The target is a putative pre-16S rRNA nuclease from the Microgenomates group.

Target sequence: MKYLGIDFGLRRVGLATSDGELASPLKIIEGKNLKELIKKVLEESMGFDRIVVGMPEGKTGKMVNGFINNLKKHGLEVVEADETLSSREAQSIAVISGVSRKKRKFNDDKAAAIILQNYLDTL

Starting nanobody, numbered sequentially along the chain: EVQLVESGGGLVQAGESLRLSCAASGSIASASRVGWYRQPPGKQREGVAAIFGFDITVYAESVKGRFAISKANAKNTVYLQMNSLRPEDTAVYYCKVFIDSESYWGQGTQVTVSS

Folding the sequences together gives this model.
């Protein structure tokens, strides 16, 4: 079973891949608008059996819910990963952010890999 | 259970066209996704083209502008029009449909493009 991990953002989407054991960063895709991002996600999803989307809490969770529902309406098998970030995962993300003073889009695919790995570890 | 039978493959020269057909034994009107995949010699199977919900079509970068996927629900058939064929398009082509959260595969049809 092939898995695609997703860290959703309104202009950028981080992607990760796994054959079921180890998640690794795949790529970051960008779009001018949500419609373009959705189409690019659909294109990347063709080779995958299950899509794992990180579900953060709060207002961001509502936007991610809309993204997930859109993917499901297009016929993708989507599962939500519990993204009440653990204290360890939150510390890892905070350390990476604290080391880099510039916001860099290179972290989106690493975040997608963390999301996917956490999901796989629960199986 | 839905059975899928691909046809229309064969040997062609570079620059020529082929049209693949995938006949389904049951209705595909309720399919959430239909698509074409290919396995080149000695390589893993890869996605070629798909129709998602709301008739959104997507293509692999290597075939954009040359291939066109379509479906005819009344005929329970999915098509792949392949234009401007190249030797690297040589592969076994498979159709796949998703119905009720299950996927079904055809047995494949060989396409060979000589230079």

Every structure and binding outcome described here is computed rather than measured.

The first variant carries F52->L, in the binder's CDR2 loop, where phenylalanine rests against target residues L42, H74 and L76. This variant is predicted to lose much of its affinity for the target. No reliable bound arrangement emerges for it. Leucine is still hydrophobic, so the likely shortfall is the reach and flat surface of an aromatic ring. The starting sequence remains the working design.

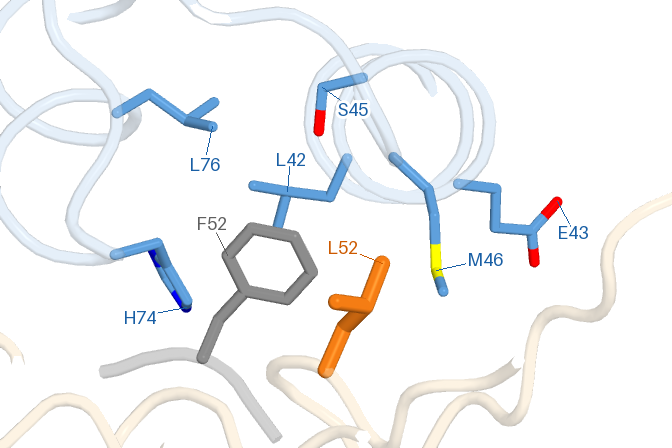
F52->L beside target L42, H74 and L76, with the old side chain gray, the new one orange and target residues blue. Only one of the repeated predictions is pictured each time, with dashes for its possible hydrogen bonds; only those that persist from model to model count as bonds in the text.

V58->Y replaces a CDR2 valine that touches E43 and M46 on a target helix. If we introduce it, we expect far looser binding. The model cannot place this variant with confidence. Tyrosine is plausibly too bulky for a position so close to the helix, and valine stays.

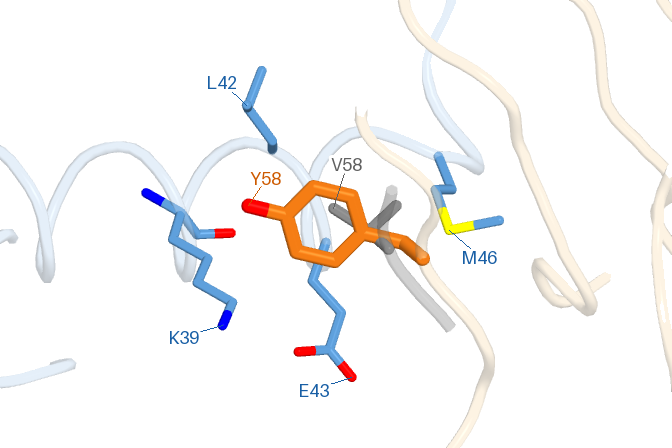
V58->Y beside target K39, L42, E43 and M46.

F54->Y adds a hydroxyl to a CDR2 ring lying against target K73 and H74. The computed verdict is essentially unchanged binding. Tyrosine keeps K73 but leaves H74, while binder S32 meets target G75 and binder R33 hydrogen-bonds to the backbone of target F48. These shifts may offset one another, and the mutation is not kept.

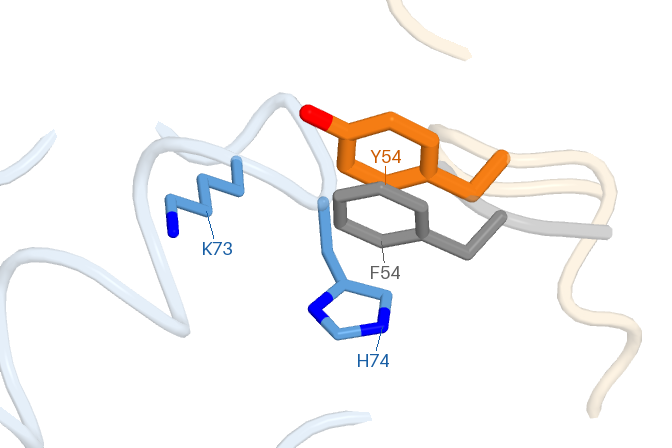
F54->Y beside target K73 and H74.

G53->K puts a side chain on a CDR2 glycine whose backbone hydrogen-bonds to that of target H74. The variant is predicted to gain affinity. Lysine preserves the bond and also leans on H74. Binder S32 gains contact with target G75, and binder R33 bonds to the backbone of target S45 and M46, although binder F54 loses H74. The added packing may help, as may a backbone less flexible than glycine's; no salt bridge appears for the lysine. K53 enters the working design.

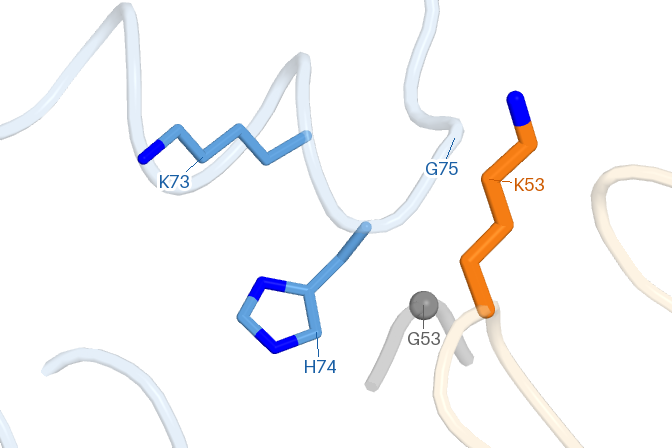
G53->K beside target K73, H74 and G75.

V58->K alters a valine that now sits against target K39, L42, E43 and M46. With this mutation, modelled binding becomes much looser, and no dependable complex is found. Although lysine could in principle pair with target E43, a long, charged chain probably fits poorly where a compact, nonpolar one lay. Valine is retained.

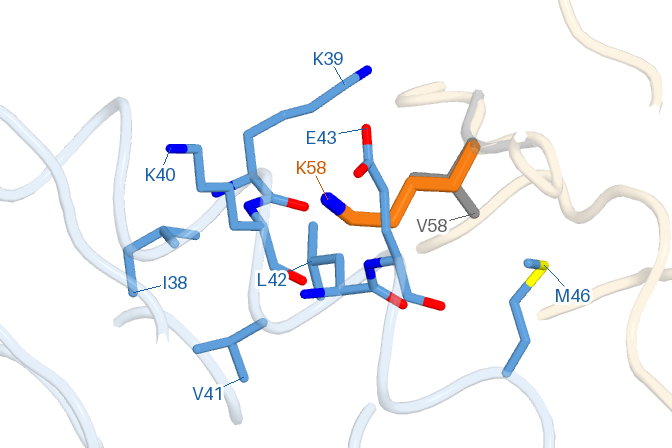
V58->K, laid onto the earlier design's pose, near target K39, L42, E43 and M46.

R33->F changes the CDR1 arginine that hydrogen-bonds to the target backbone at S45, M46 and F48. The predicted verdict is greatly reduced binding, and the variant's placement on the target is uncertain. Backbone carbonyls near the end of a helix welcome a positively charged hydrogen-bond donor, and a phenyl ring's inability to play that part likely explains the loss. Arginine stays.

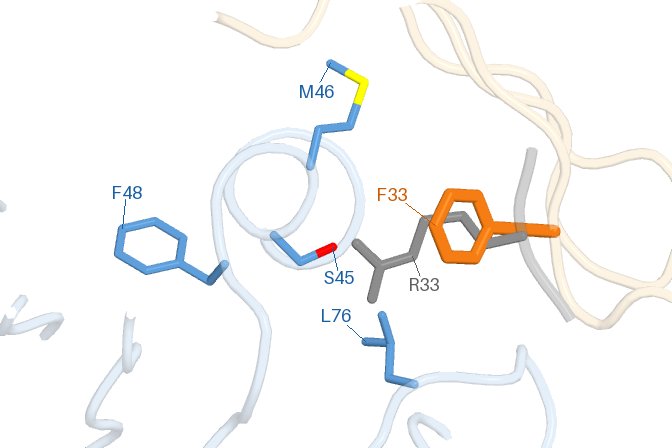
R33->F beside target S45, M46, F48 and L76.

F54->Y is tried again, now alongside binder K53, with the phenylalanine touching only target K73. The variant is expected to keep roughly the affinity of the working design. Tyrosine makes the same contact, and its hydroxyl apparently finds nothing useful to do. It is not adopted.

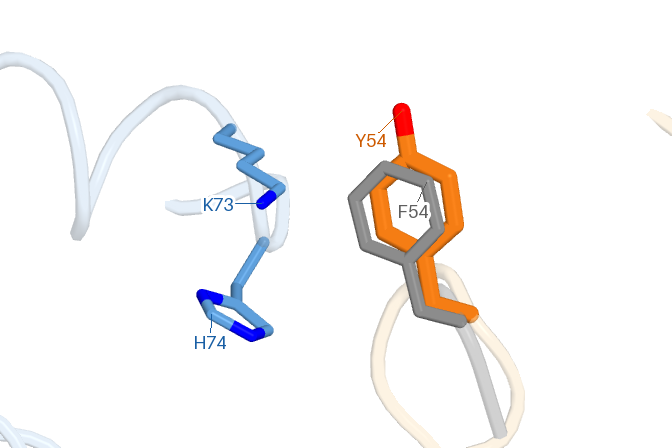
F54->Y in the K53 design, beside target K73 and H74.

V58->L slightly enlarges the side chain nestled among target K39, L42, E43 and M46. If we make this mutation, the prediction is far looser binding. No convincing bound structure results. Leucine is nonpolar but longer than valine and branches farther from the backbone, which suggests that shape matters here as well as hydrophobicity. The working design is unchanged.

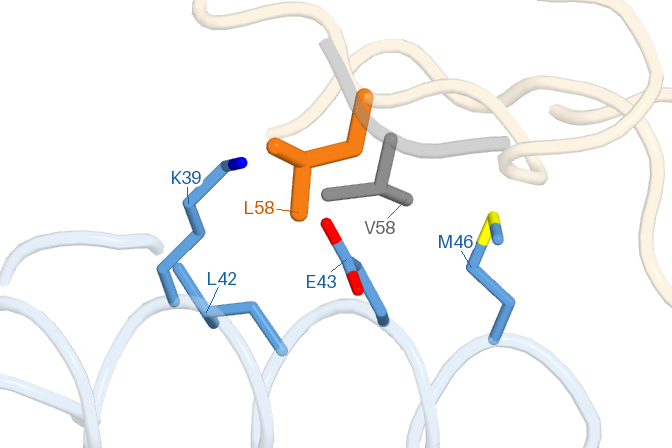
V58->L beside target K39, L42, E43 and M46.

F52->Y adds a hydroxyl to the ring that contacts target L42, H74 and L76. The modelled verdict is improved binding. Tyrosine retains those contacts and adds a hydrogen bond to the backbone of target L42. The gain probably comes from securing a polar partner without giving up aromatic packing. Y52 joins K53 in the working design.

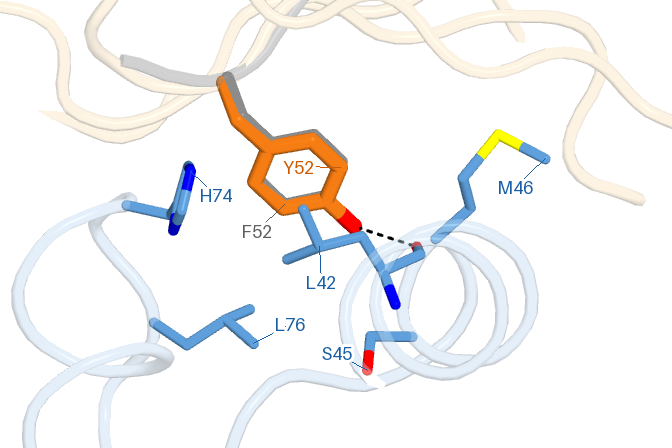
F52->Y beside target L42, M46, H74 and L76.

V58->T exchanges a methyl for a hydroxyl on the valine facing target K39, L42, E43 and M46. The variant is predicted to suffer a large loss of affinity. Threonine still touches L42 and E43 but releases K39 and M46, and neighbouring binder T57 loses its backbone hydrogen bond to target K39. Since the shape is nearly the same, polarity is the likely cause. Valine, both compact and nonpolar, remains.

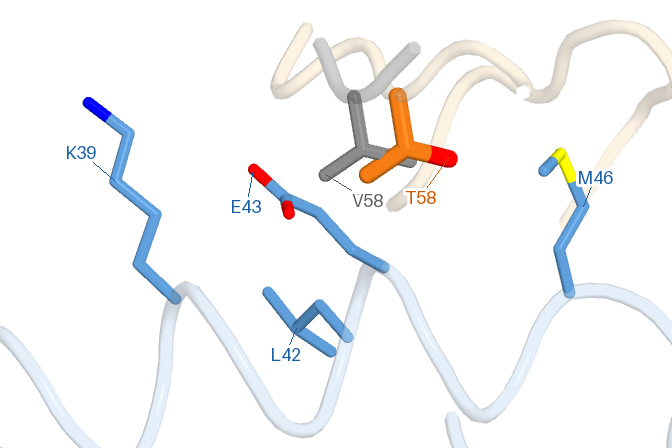
V58->T beside target K39, L42, E43 and M46.

F54->L substitutes an aliphatic side chain for the ring resting on target K73. On introducing it, we expect tighter binding. Leucine reaches both K73 and H74 of the target, and binder Y52 gains a hydrogen bond to the backbone of target M46. The smaller side chain may let the loop settle more closely than either aromatic residue does. L54 is carried forward with Y52 and K53.

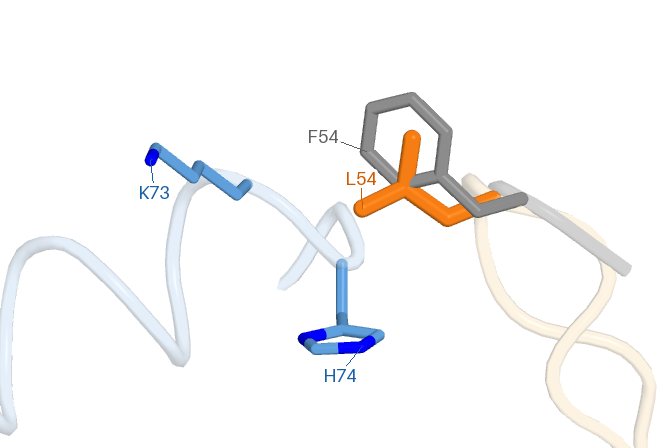
F54->L beside target K73 and H74.

Y52->A shortens the residue that lies against target L42, H74 and L76 and bonds to the backbone of L42 and M46. The computed verdict is sharply reduced binding. Alanine touches only H74. Binder R33 picks up target L76 but loses its bond to M46, while binder L54 and V58 part from target H74 and K39, respectively. The tyrosine seems to seat its neighbours as well as itself, and it is retained.

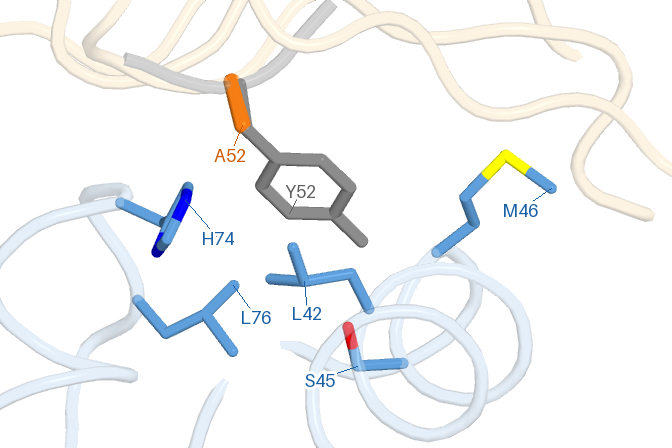
Y52->A beside target L42, M46, H74 and L76.

K53->I replaces the lysine that contacts target H74 and G75 and shares a backbone hydrogen bond with H74. The variant is predicted to lose affinity. Isoleucine keeps these interactions and adds target K73, but binder L54 loses H74. Branching next to the backbone may disturb the loop, though the contacts alone do not settle the matter. Lysine stays.

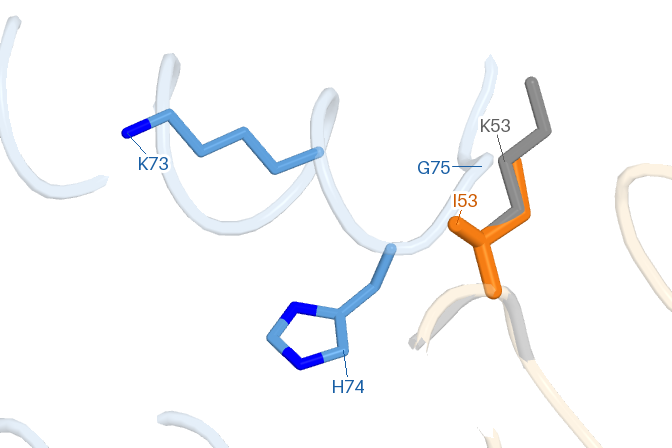
K53->I beside target K73, H74 and G75.

S101->G removes a CDR3 side chain that has no persistent contact with the target. If we introduce it, modelled binding holds about steady. Glycine likewise finds no lasting partner, so this position probably contributes little. The mutation is left out.

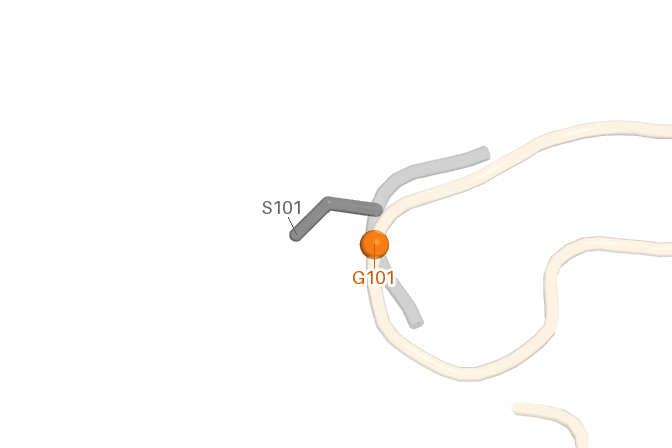
S101->G, with no target residue close enough to be drawn.

D55->G removes a negative charge from a CDR2 position that does not consistently touch the target. The predicted verdict is practically unchanged binding. Glycine makes no stable contact either, and binder Y52 loses its bond to the backbone of target M46, which suggests that this particular bond is dispensable. Aspartate is kept.

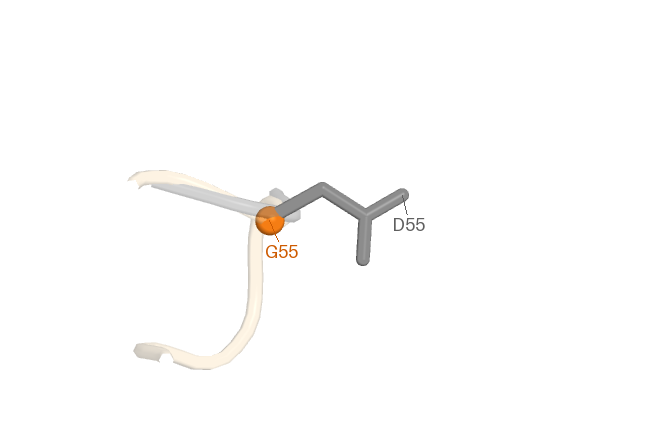
D55->G, with no target residue near enough to show.

R33->K puts a different positive side chain in place of the arginine bonded to the backbone of target S45, M46 and F48. The variant is expected to lose affinity. Lysine bonds to the same residues, while binder F98 meets target D49 and binder S101 hydrogen-bonds to target E77, so the contacts do not explain the decline. Arginine's broad, planar guanidinium group may offer better bonding geometry than a single amine. R33 remains.

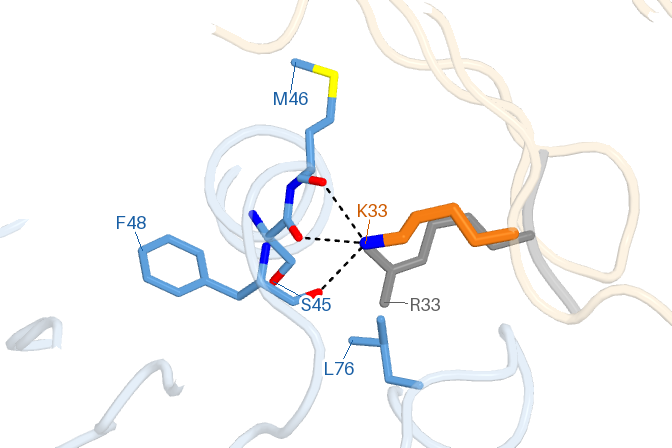
R33->K beside target S45, M46, F48 and L76.

D100->E lengthens an acidic CDR3 residue with no regular partner on the target. With this mutation, predicted binding stays about level. Glutamate also forms no lasting contact, so the extra length presumably changes little. It is not carried forward.

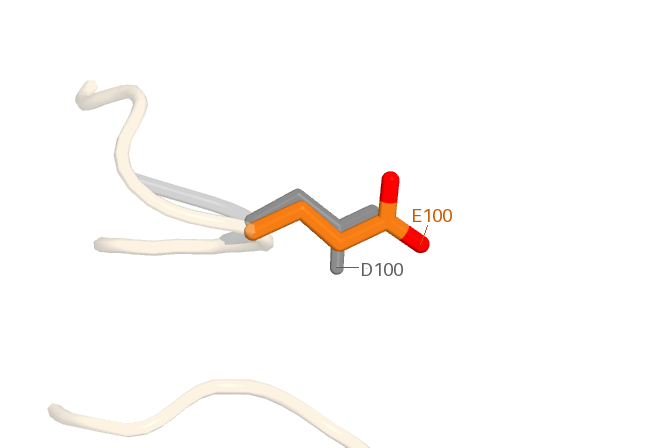
D100->E, with no target residue within drawing range.

The best design overall carries F52->Y + G53->K + F54->L and is predicted to bind far better than the starting nanobody, with a confidently modelled interface.

Final sequence: EVQLVESGGGLVQAGESLRLSCAASGSIASASRVGWYRQPPGKQREGVAAIYKLDITVYAESVKGRFAISKANAKNTVYLQMNSLRPEDTAVYYCKVFIDSESYWGQGTQVTVSS

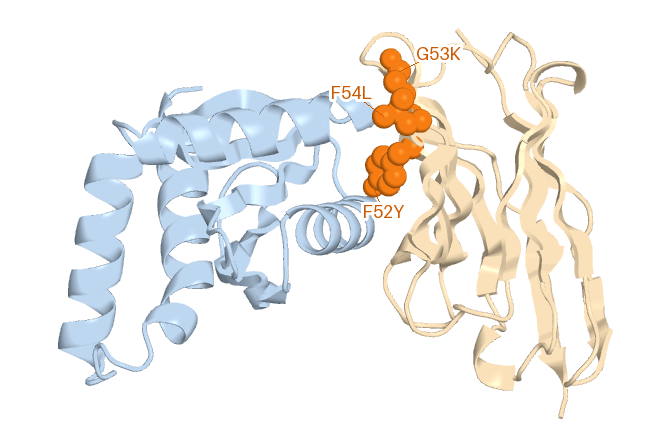
The whole final complex, with the target pale blue, the binder pale orange and the side chains that differ from the start as orange spheres.

The predictions favor a binder whose CDR2 spans the target's helical stretch from K39 to M46 and the patch from K73 to L76. Binder position 52 does best with tyrosine, whose ring covers target L42, H74 and L76 while its hydroxyl can reach the helix backbone. Position 53 prefers lysine to glycine or isoleucine, and position 54 prefers leucine to phenylalanine or tyrosine. Position 58 calls for small, nonpolar valine, and position 33 in CDR1 for arginine, which engages the target backbone at the end of the helix.

Around these, binder Y37 and A50 contact target M46, binder I56 and T57 meet target H74 and K39, and binder K64 and K96 form salt bridges with target E43 and D49, although none of these binder positions was varied. The mutations tried at binder positions 55, 100 and 101 make little predicted difference. The changes the predictions most strongly disfavor are removing the ring at 52, removing the charged hydrogen-bond donor at 33, and adding bulk or polarity at 58.